The target is bacterial DNA polymerase subunit beta.

Target sequence: MTAAASVTKFGLPADVVMRLCAVFAGWPEITGVLLYGSRAKGTWRKASDIDLCLQADTLGVRDLLRIEGEIDDLLLPWKVDLSLWHQIEEEDLRGHIRRVAVELCPSDILAG

Starting binder: QSEAERKIQRRRELYPNYPGSPDYIEEFREEERLREEKGLDPESPAVKAYLRRREERRRRKRFQ

A model of the two together, with the target as the first chain:
Amino acid sequence: MTAAASVTKFGLPADVVMRLCAVFAGWPEITGVLLYGSRAKGTWRKASDIDLCLQADTLGVRDLLRIEGEIDDLLLPWKVDLSLWHQIEEEDLRGHIRRVAVELCPSDILAG
Amino acid sequence: QSEAERKIQRRRELYPNYPGSPDYIEEFREEERLREEKGLDPESPAVKAYLRRREERRRRKRFQ
Repeated sequence: MTAAASVTKFGLPADVVMRLCAVFAGWPEITGVLLYGSRAKGTWRKASDIDLCLQADTLGVRDLLRIEGEIDDLLLPWKVDLSLWHQIEEEDLRGHIRRVAVELCPSDILAG
Repeated sequence: QSEAERKIQRRRELYPNYPGSPDYIEEFREEERLREEKGLDPESPAVKAYLRRREERRRRKRFQ
């Protein structure tokens, strides 16, 4: 058994995806976790960021900072760039997310 | 040895095949300093400055 057998199509170990989704599952306000950027497009490199956008209309900046603290406790070797969909105003970014985003966490995992 | 340094060492033990980039390590240390000194209070000037820098980094990425 090798590490390659446990790697997702996003270039991330499967346990890393599960650990991230467990954090988000602890927040019932989060109804979707969208992966975008190079990992969603399939152009990722080993060190590429994990670009995530949360669908969570009732959460604000204080909640985002708390979620980021929980992710930091996972001790991941990748930078996780976390944002709230309803707070993104830049059209280039919104357009990119609409075109490429995939759900990182299945809805049954988020439901808990 | 600071809390940030202990976490960096722990991460290297958990993920030995990924040493991280210097920029990510520096950002991680900044976040730990914010947590240790003022917490992650969005009204703090240090936290606001950090959030502004993060937003600007996101804007500089090339998205299509």

All structures and binding outcomes described here are computer predictions, not measurements.

## Step 1: Positions 11 and 42

The starting binder, the first parent, receives R11M and P42E. Its Arg11, in helix 1, lies against target Leu75, Leu76 and Pro77, and its loop residue Pro42 against target Arg62 and Leu65. Predicted affinity decreases sharply. No reliable complex emerges, so neither mutation can be singled out.

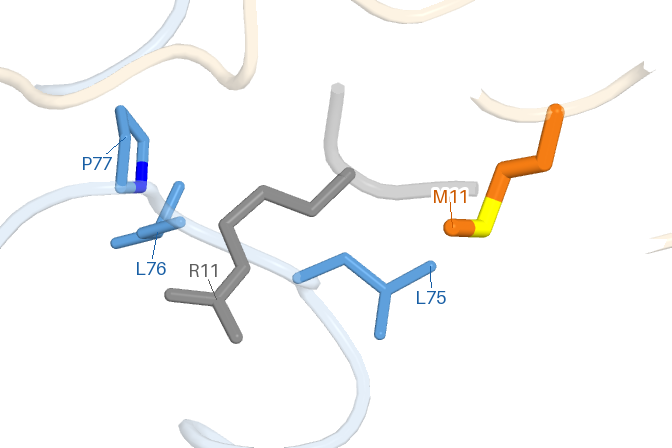
R11M overlaid near target Leu75, Leu76 and Pro77, with the old side chain gray, the new one orange and target residues blue. Only one of the repeated predictions is pictured each time, with dashes for its possible hydrogen bonds; the text follows the consensus of the predictions, so the two can differ.

## Step 2: Positions 31 and 61

E31R replaces a helix 2 glutamate close to target Asp72. K61R replaces a tail lysine that forms salt bridges with target Asp49, Asp51 and Asp81, near target Lys79. The variant is predicted to bind better and becomes the parent.

Arg31 pairs with Asp72, taking over from binder Arg35, while Arg61 keeps the aspartate bridges. Turning repulsion into attraction plausibly helps, and arginine's broad charged group may suit clustered carboxylates, but the effects cannot be separated.

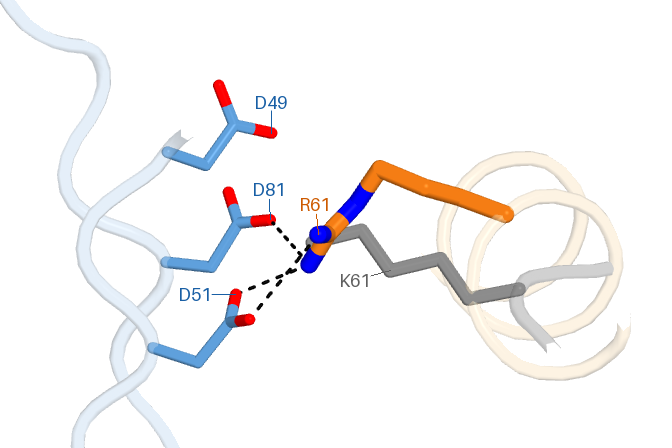
K61R beside target Asp49, Asp51 and Asp81.

## Step 3: Positions 42 and 43

P42E and E43D alter a binder loop where Pro42 now rests on target Val61 and Arg62, and Glu43 has no lasting contact. The pair comes out behind in the prediction. Glu42 keeps only Val61, so lost packing or a looser loop may contribute in this background.

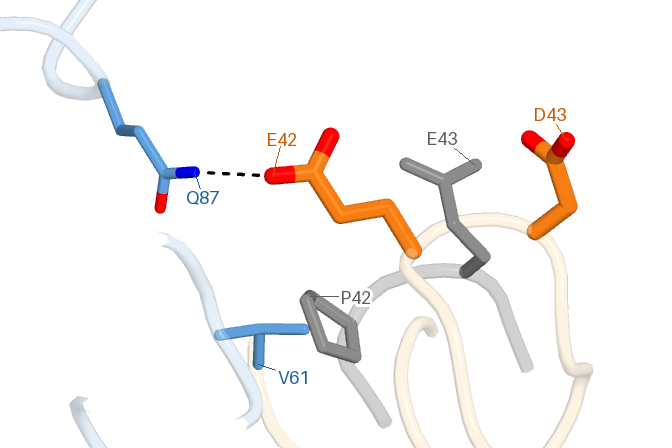
P42E and E43D overlaid near target Val61 and Gln87.

## Step 4: Positions 31, 35 and 40

R31D, R35S and L40I change residues in and after helix 2 that touch target Asp72, Gly69 and Leu65, respectively. They are predicted to weaken binding greatly, leaving no dependable pose. Asp31 would put negative charge back beside Asp72, a likely cost, although the other mutations may contribute.

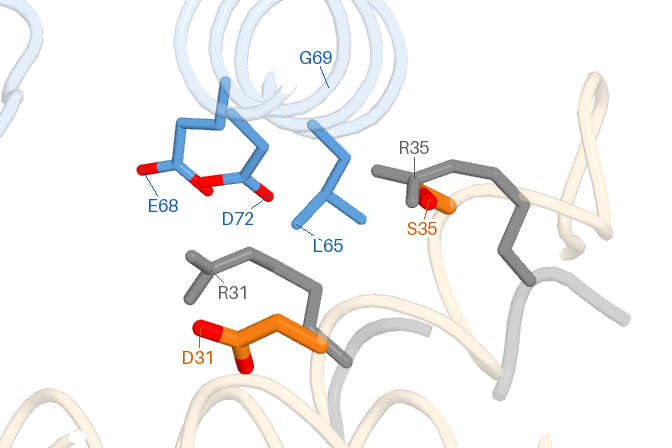
R31D and R35S overlaid near target Leu65, Glu68, Gly69 and Asp72.

## Step 5: Positions 42 and 64

P42E again replaces the proline on target Val61 and Arg62, now with Q64R at the binder's largely unengaged C terminus. Predicted affinity decreases. Arg64 finds no steady partner, and Glu42 again loses Arg62, suggesting that P42E suits this parent poorly.

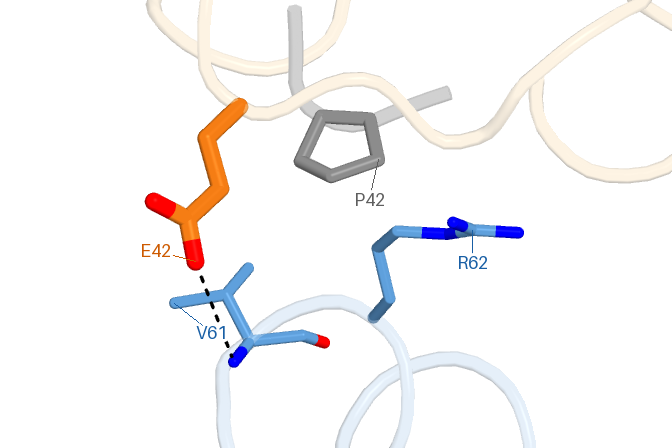
P42E beside target Val61 and Arg62.

## Step 6: Positions 11, 17, 18 and 42

R11M and P42E return with two loop mutations, N17D and Y18E. In the parent, Arg11 covers target Leu75 through Pro77, Pro42 meets target Val61 and Arg62, Asn17 has no stable partner, and Tyr18 lies on target Lys46 and Pro77. The combination comes out ahead in the prediction and is carried forward.

Glu18 forms a salt bridge with Lys46 while lying against target Pro77 and Trp78. Met11 preserves the nonpolar packing, whereas Asp17 and Glu42 only graze the target. The new charge pair is a plausible source of the gain, though it is not isolated. Mutations that fare badly in step 1 can evidently be accommodated in different company.

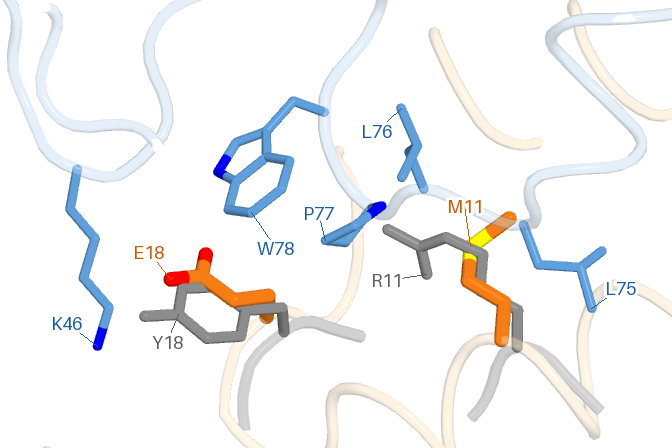
Y18E and R11M with target Lys46 and Leu75 through Trp78.

## Step 7: Positions 10 and 17

R10E reverses the charge of a helix 1 residue resting on target Leu75, and D17T replaces the aspartate skimming target Lys46. The variant is predicted to bind far worse and has no credible pose. Glutamate may cover the leucine less well than arginine's longer chain, or branched threonine may distort the loop.

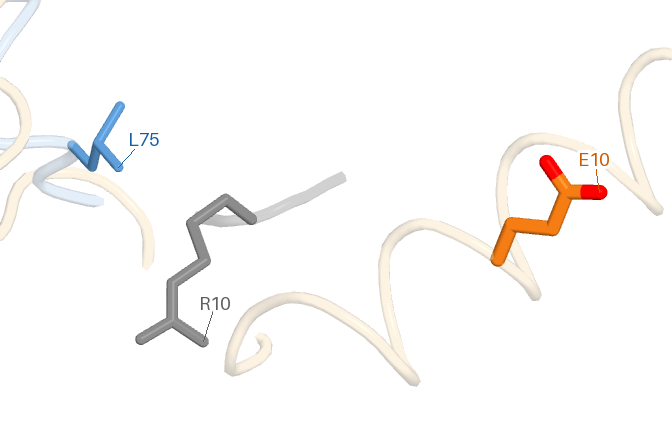
R10E overlaid near target Leu75.

## Step 8: Positions 7, 15, 27 and 62

This step combines K7R, Y15Q, E27T and R62Y. Binder Lys7 and Glu27 pair with target Asp73 and Lys79, respectively; the binder's Tyr15 covers target Leu76 through Trp78, and its Arg62 has no regular partner. Predicted affinity decreases steeply, and the binder's placement becomes uncertain. Losing both an aromatic surface and the bridge to Lys79 could explain this.

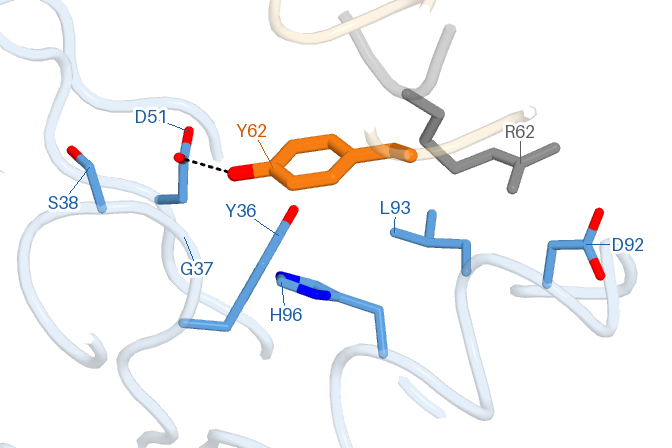
R62Y with nearby target residues including Tyr36, Asp51, Leu93 and His96.

## Step 9: Positions 18, 35, 58 and 61

E18N and R35Q replace the partner of target Lys46 and a residue brushing target Gly69 and Asp72. R58Y changes a helix 3 arginine bonded to target Asp81 and the Leu82 backbone, and R61K restores lysine at the target's aspartate cluster. Together they are predicted to diminish binding.

Lys61 keeps its bridges and Gln35 bonds to the backbone of target Leu65, but Asn18 touches only target Pro77, and Tyr58 only target Leu93. The lost charge pairs probably outweigh the new contacts.

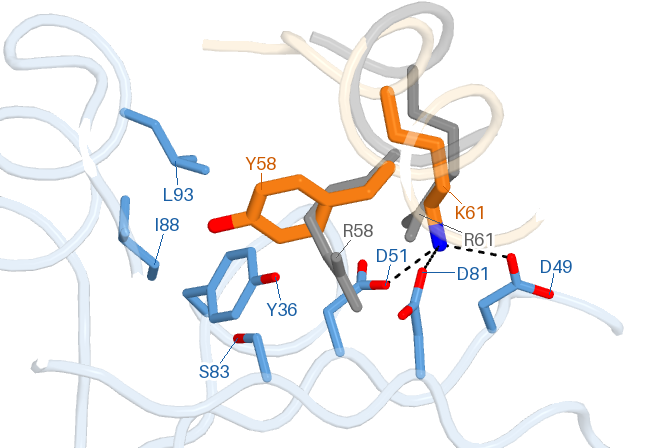
R61K and R58Y near target Asp49, Asp51, Asp81 and Leu93.

## Step 10: Positions 14, 18 and 27

L14N makes a helix 1 contact with target Leu75 polar, E18I makes the partner of target Lys46 nonpolar, and E27D shortens the partner of target Lys79. The variant falls far behind in the prediction, without a trustworthy pose. Each mutation could spoil a match in polarity, charge or reach.

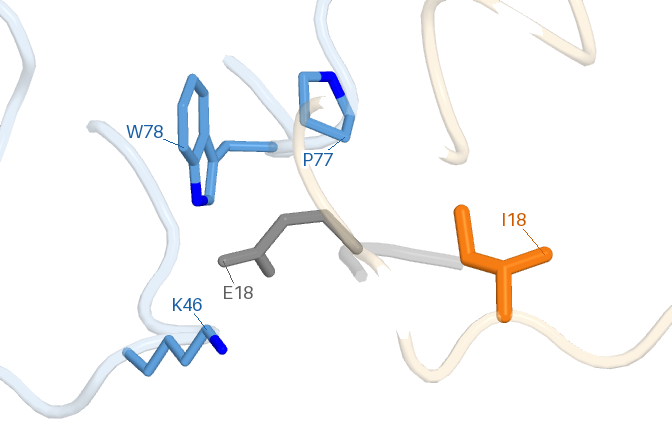
E18I overlaid near target Lys46, Pro77 and Trp78.

## Step 11: Positions 15, 17, 40 and 47

Y15E and L40D replace residues lying on target Leu76 through Trp78 and on target Leu65, respectively. D17T and V47I alter faint contacts with target Lys46 and Leu65. The set is predicted to weaken binding severely, and no convincing complex forms. Placing carboxylates against nonpolar patches is a likely penalty, because they shed water without gaining a partner.

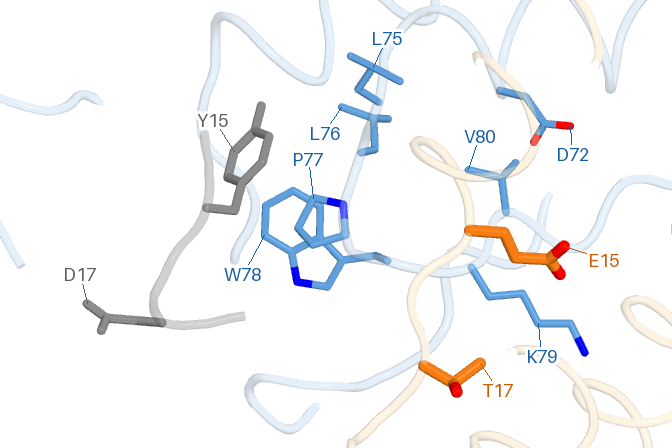
Y15E and D17T overlaid near target Leu75 through Val80.

## Step 12: Positions 18 and 61

E18Y and R61K restore the starting residues opposite target Lys46 and the target's aspartate cluster. The variant is predicted to bind worse. Tyr18 packs broadly, reaching target Pro13, but cannot form a salt bridge with Lys46; Lys61 still bridges the aspartates. This supports Glu18, Arg61 or both, and suggests that wider packing need not replace a charge pair.

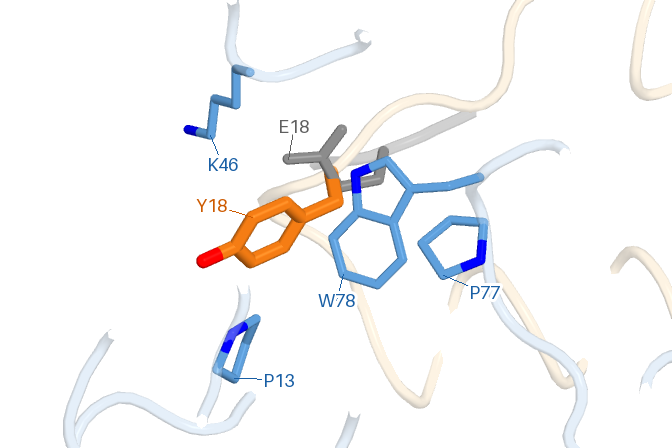
E18Y with target Pro13, Lys46, Pro77 and Trp78.

## Step 13: Positions 17 and 41

D17T and D41P replace loop aspartates that only brush target Lys46 and Arg62, respectively. Predicted affinity decreases greatly, with no reliable pose. Such faint contacts do not explain the loss; altered loop shape might, since proline restricts the backbone. Every variant containing D17T has fared badly, though never with that mutation alone.

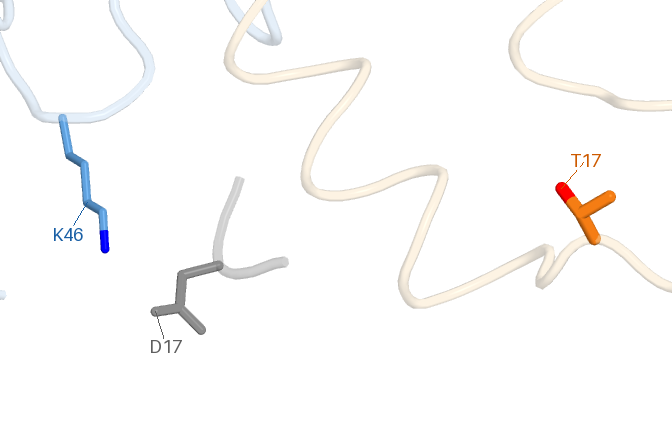
D17T overlaid near target Lys46.

## Step 14: Positions 32, 43 and 58

E32Y and E43D change residues without lasting target contacts, while R58K changes the arginine bonded to target Asp81 and the Leu82 backbone. The mutations are predicted to boost binding, and this variant becomes the parent.

Lys58 retains both interactions and adds a hydrogen bond to target Ser83, although binder Lys7 loses its bridge to target Asp73. Lysine's compact tip may fit this polar site better. Tyr32 and Asp43 stay off the target, but could contribute indirectly.

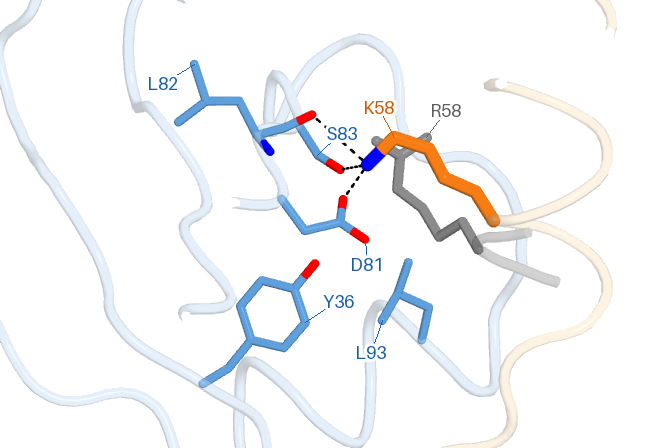
R58K among target Tyr36, Asp81, Leu82, Ser83 and Leu93.

## Step 15: Positions 18, 27, 58 and 64

E18Y, E27D and K58R change the salt-bridge partners of target Lys46, Lys79 and Asp81, respectively. Q64R changes a residue whose backbone bonds to target Arg99. The variant comes out far behind in the prediction.

Arg64 keeps the backbone bond, but Tyr18 gives up the charge pair, Arg58 loses target Ser83, and Asp27 no longer holds Lys79. Aspartate seems too short here despite its unchanged charge, and these losses probably add up.

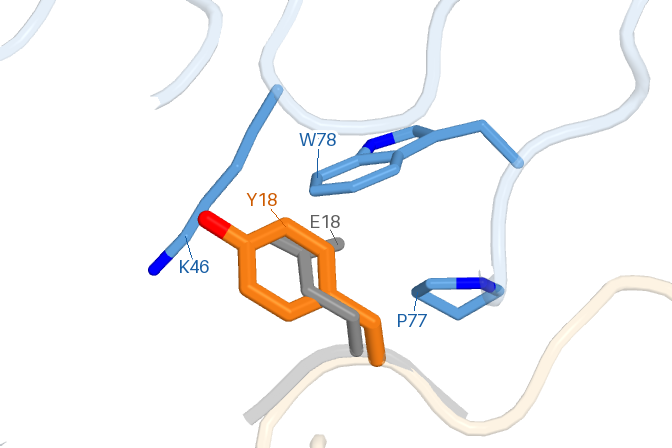
E18Y beside target Lys46, Pro77 and Trp78.

## Step 16: Positions 7 and 38

K7L replaces a lysine resting on target Leu75, and K38Y a helix 2 lysine with no steady target contact. Predicted affinity is essentially unchanged, so the parent stays. Leu7 still meets Leu75 and Tyr38 remains unengaged, suggesting that position 7 supplies mainly nonpolar contact.

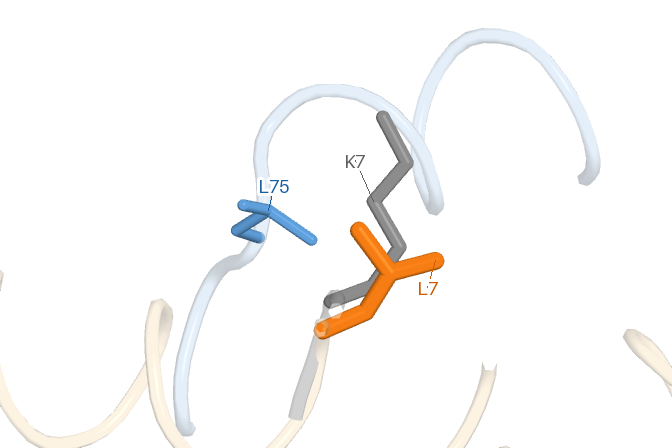
K7L beside target Leu75.

## What this target wants

The best design is that of step 14, predicted to bind far better than the start. It carries R11M, N17D, Y18E, E31R, E32Y, P42E, E43D, R58K and K61R.

Final binder: QSEAERKIQRMRELYPDEPGSPDYIEEFRERYRLREEKGLDEDSPAVKAYLRRREERKRRRRFQ

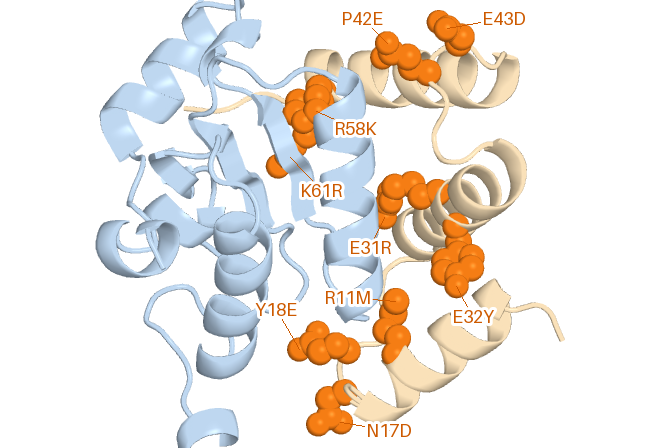
The final complex, with the target pale blue, the binder pale orange and side chains that differ from the start as orange spheres.

The predictions favor nonpolar cover for target Leu75 through Trp78, supplied by binder Met11, Leu14, Tyr15, Tyr24 and the hydrocarbon portions of residues 7 and 10. Binder Leu40, Tyr50 and Leu51 cover a second patch at target Leu65.

Around these patches, they favor complementary charges with suitable reach: binder Glu18 and Glu27 for target Lys46 and Lys79, binder Arg31 for target Asp72, binder Lys58 for target Asp81 and Ser83, and binder Arg61 for the target's aspartate cluster.

They disfavor polar replacements at binder positions 14, 15 and 40, acids at 10 and 31, a shortened side chain at 27, and loop changes such as D17T and D41P. Because every step combines mutations, each of these preferences remains an inference.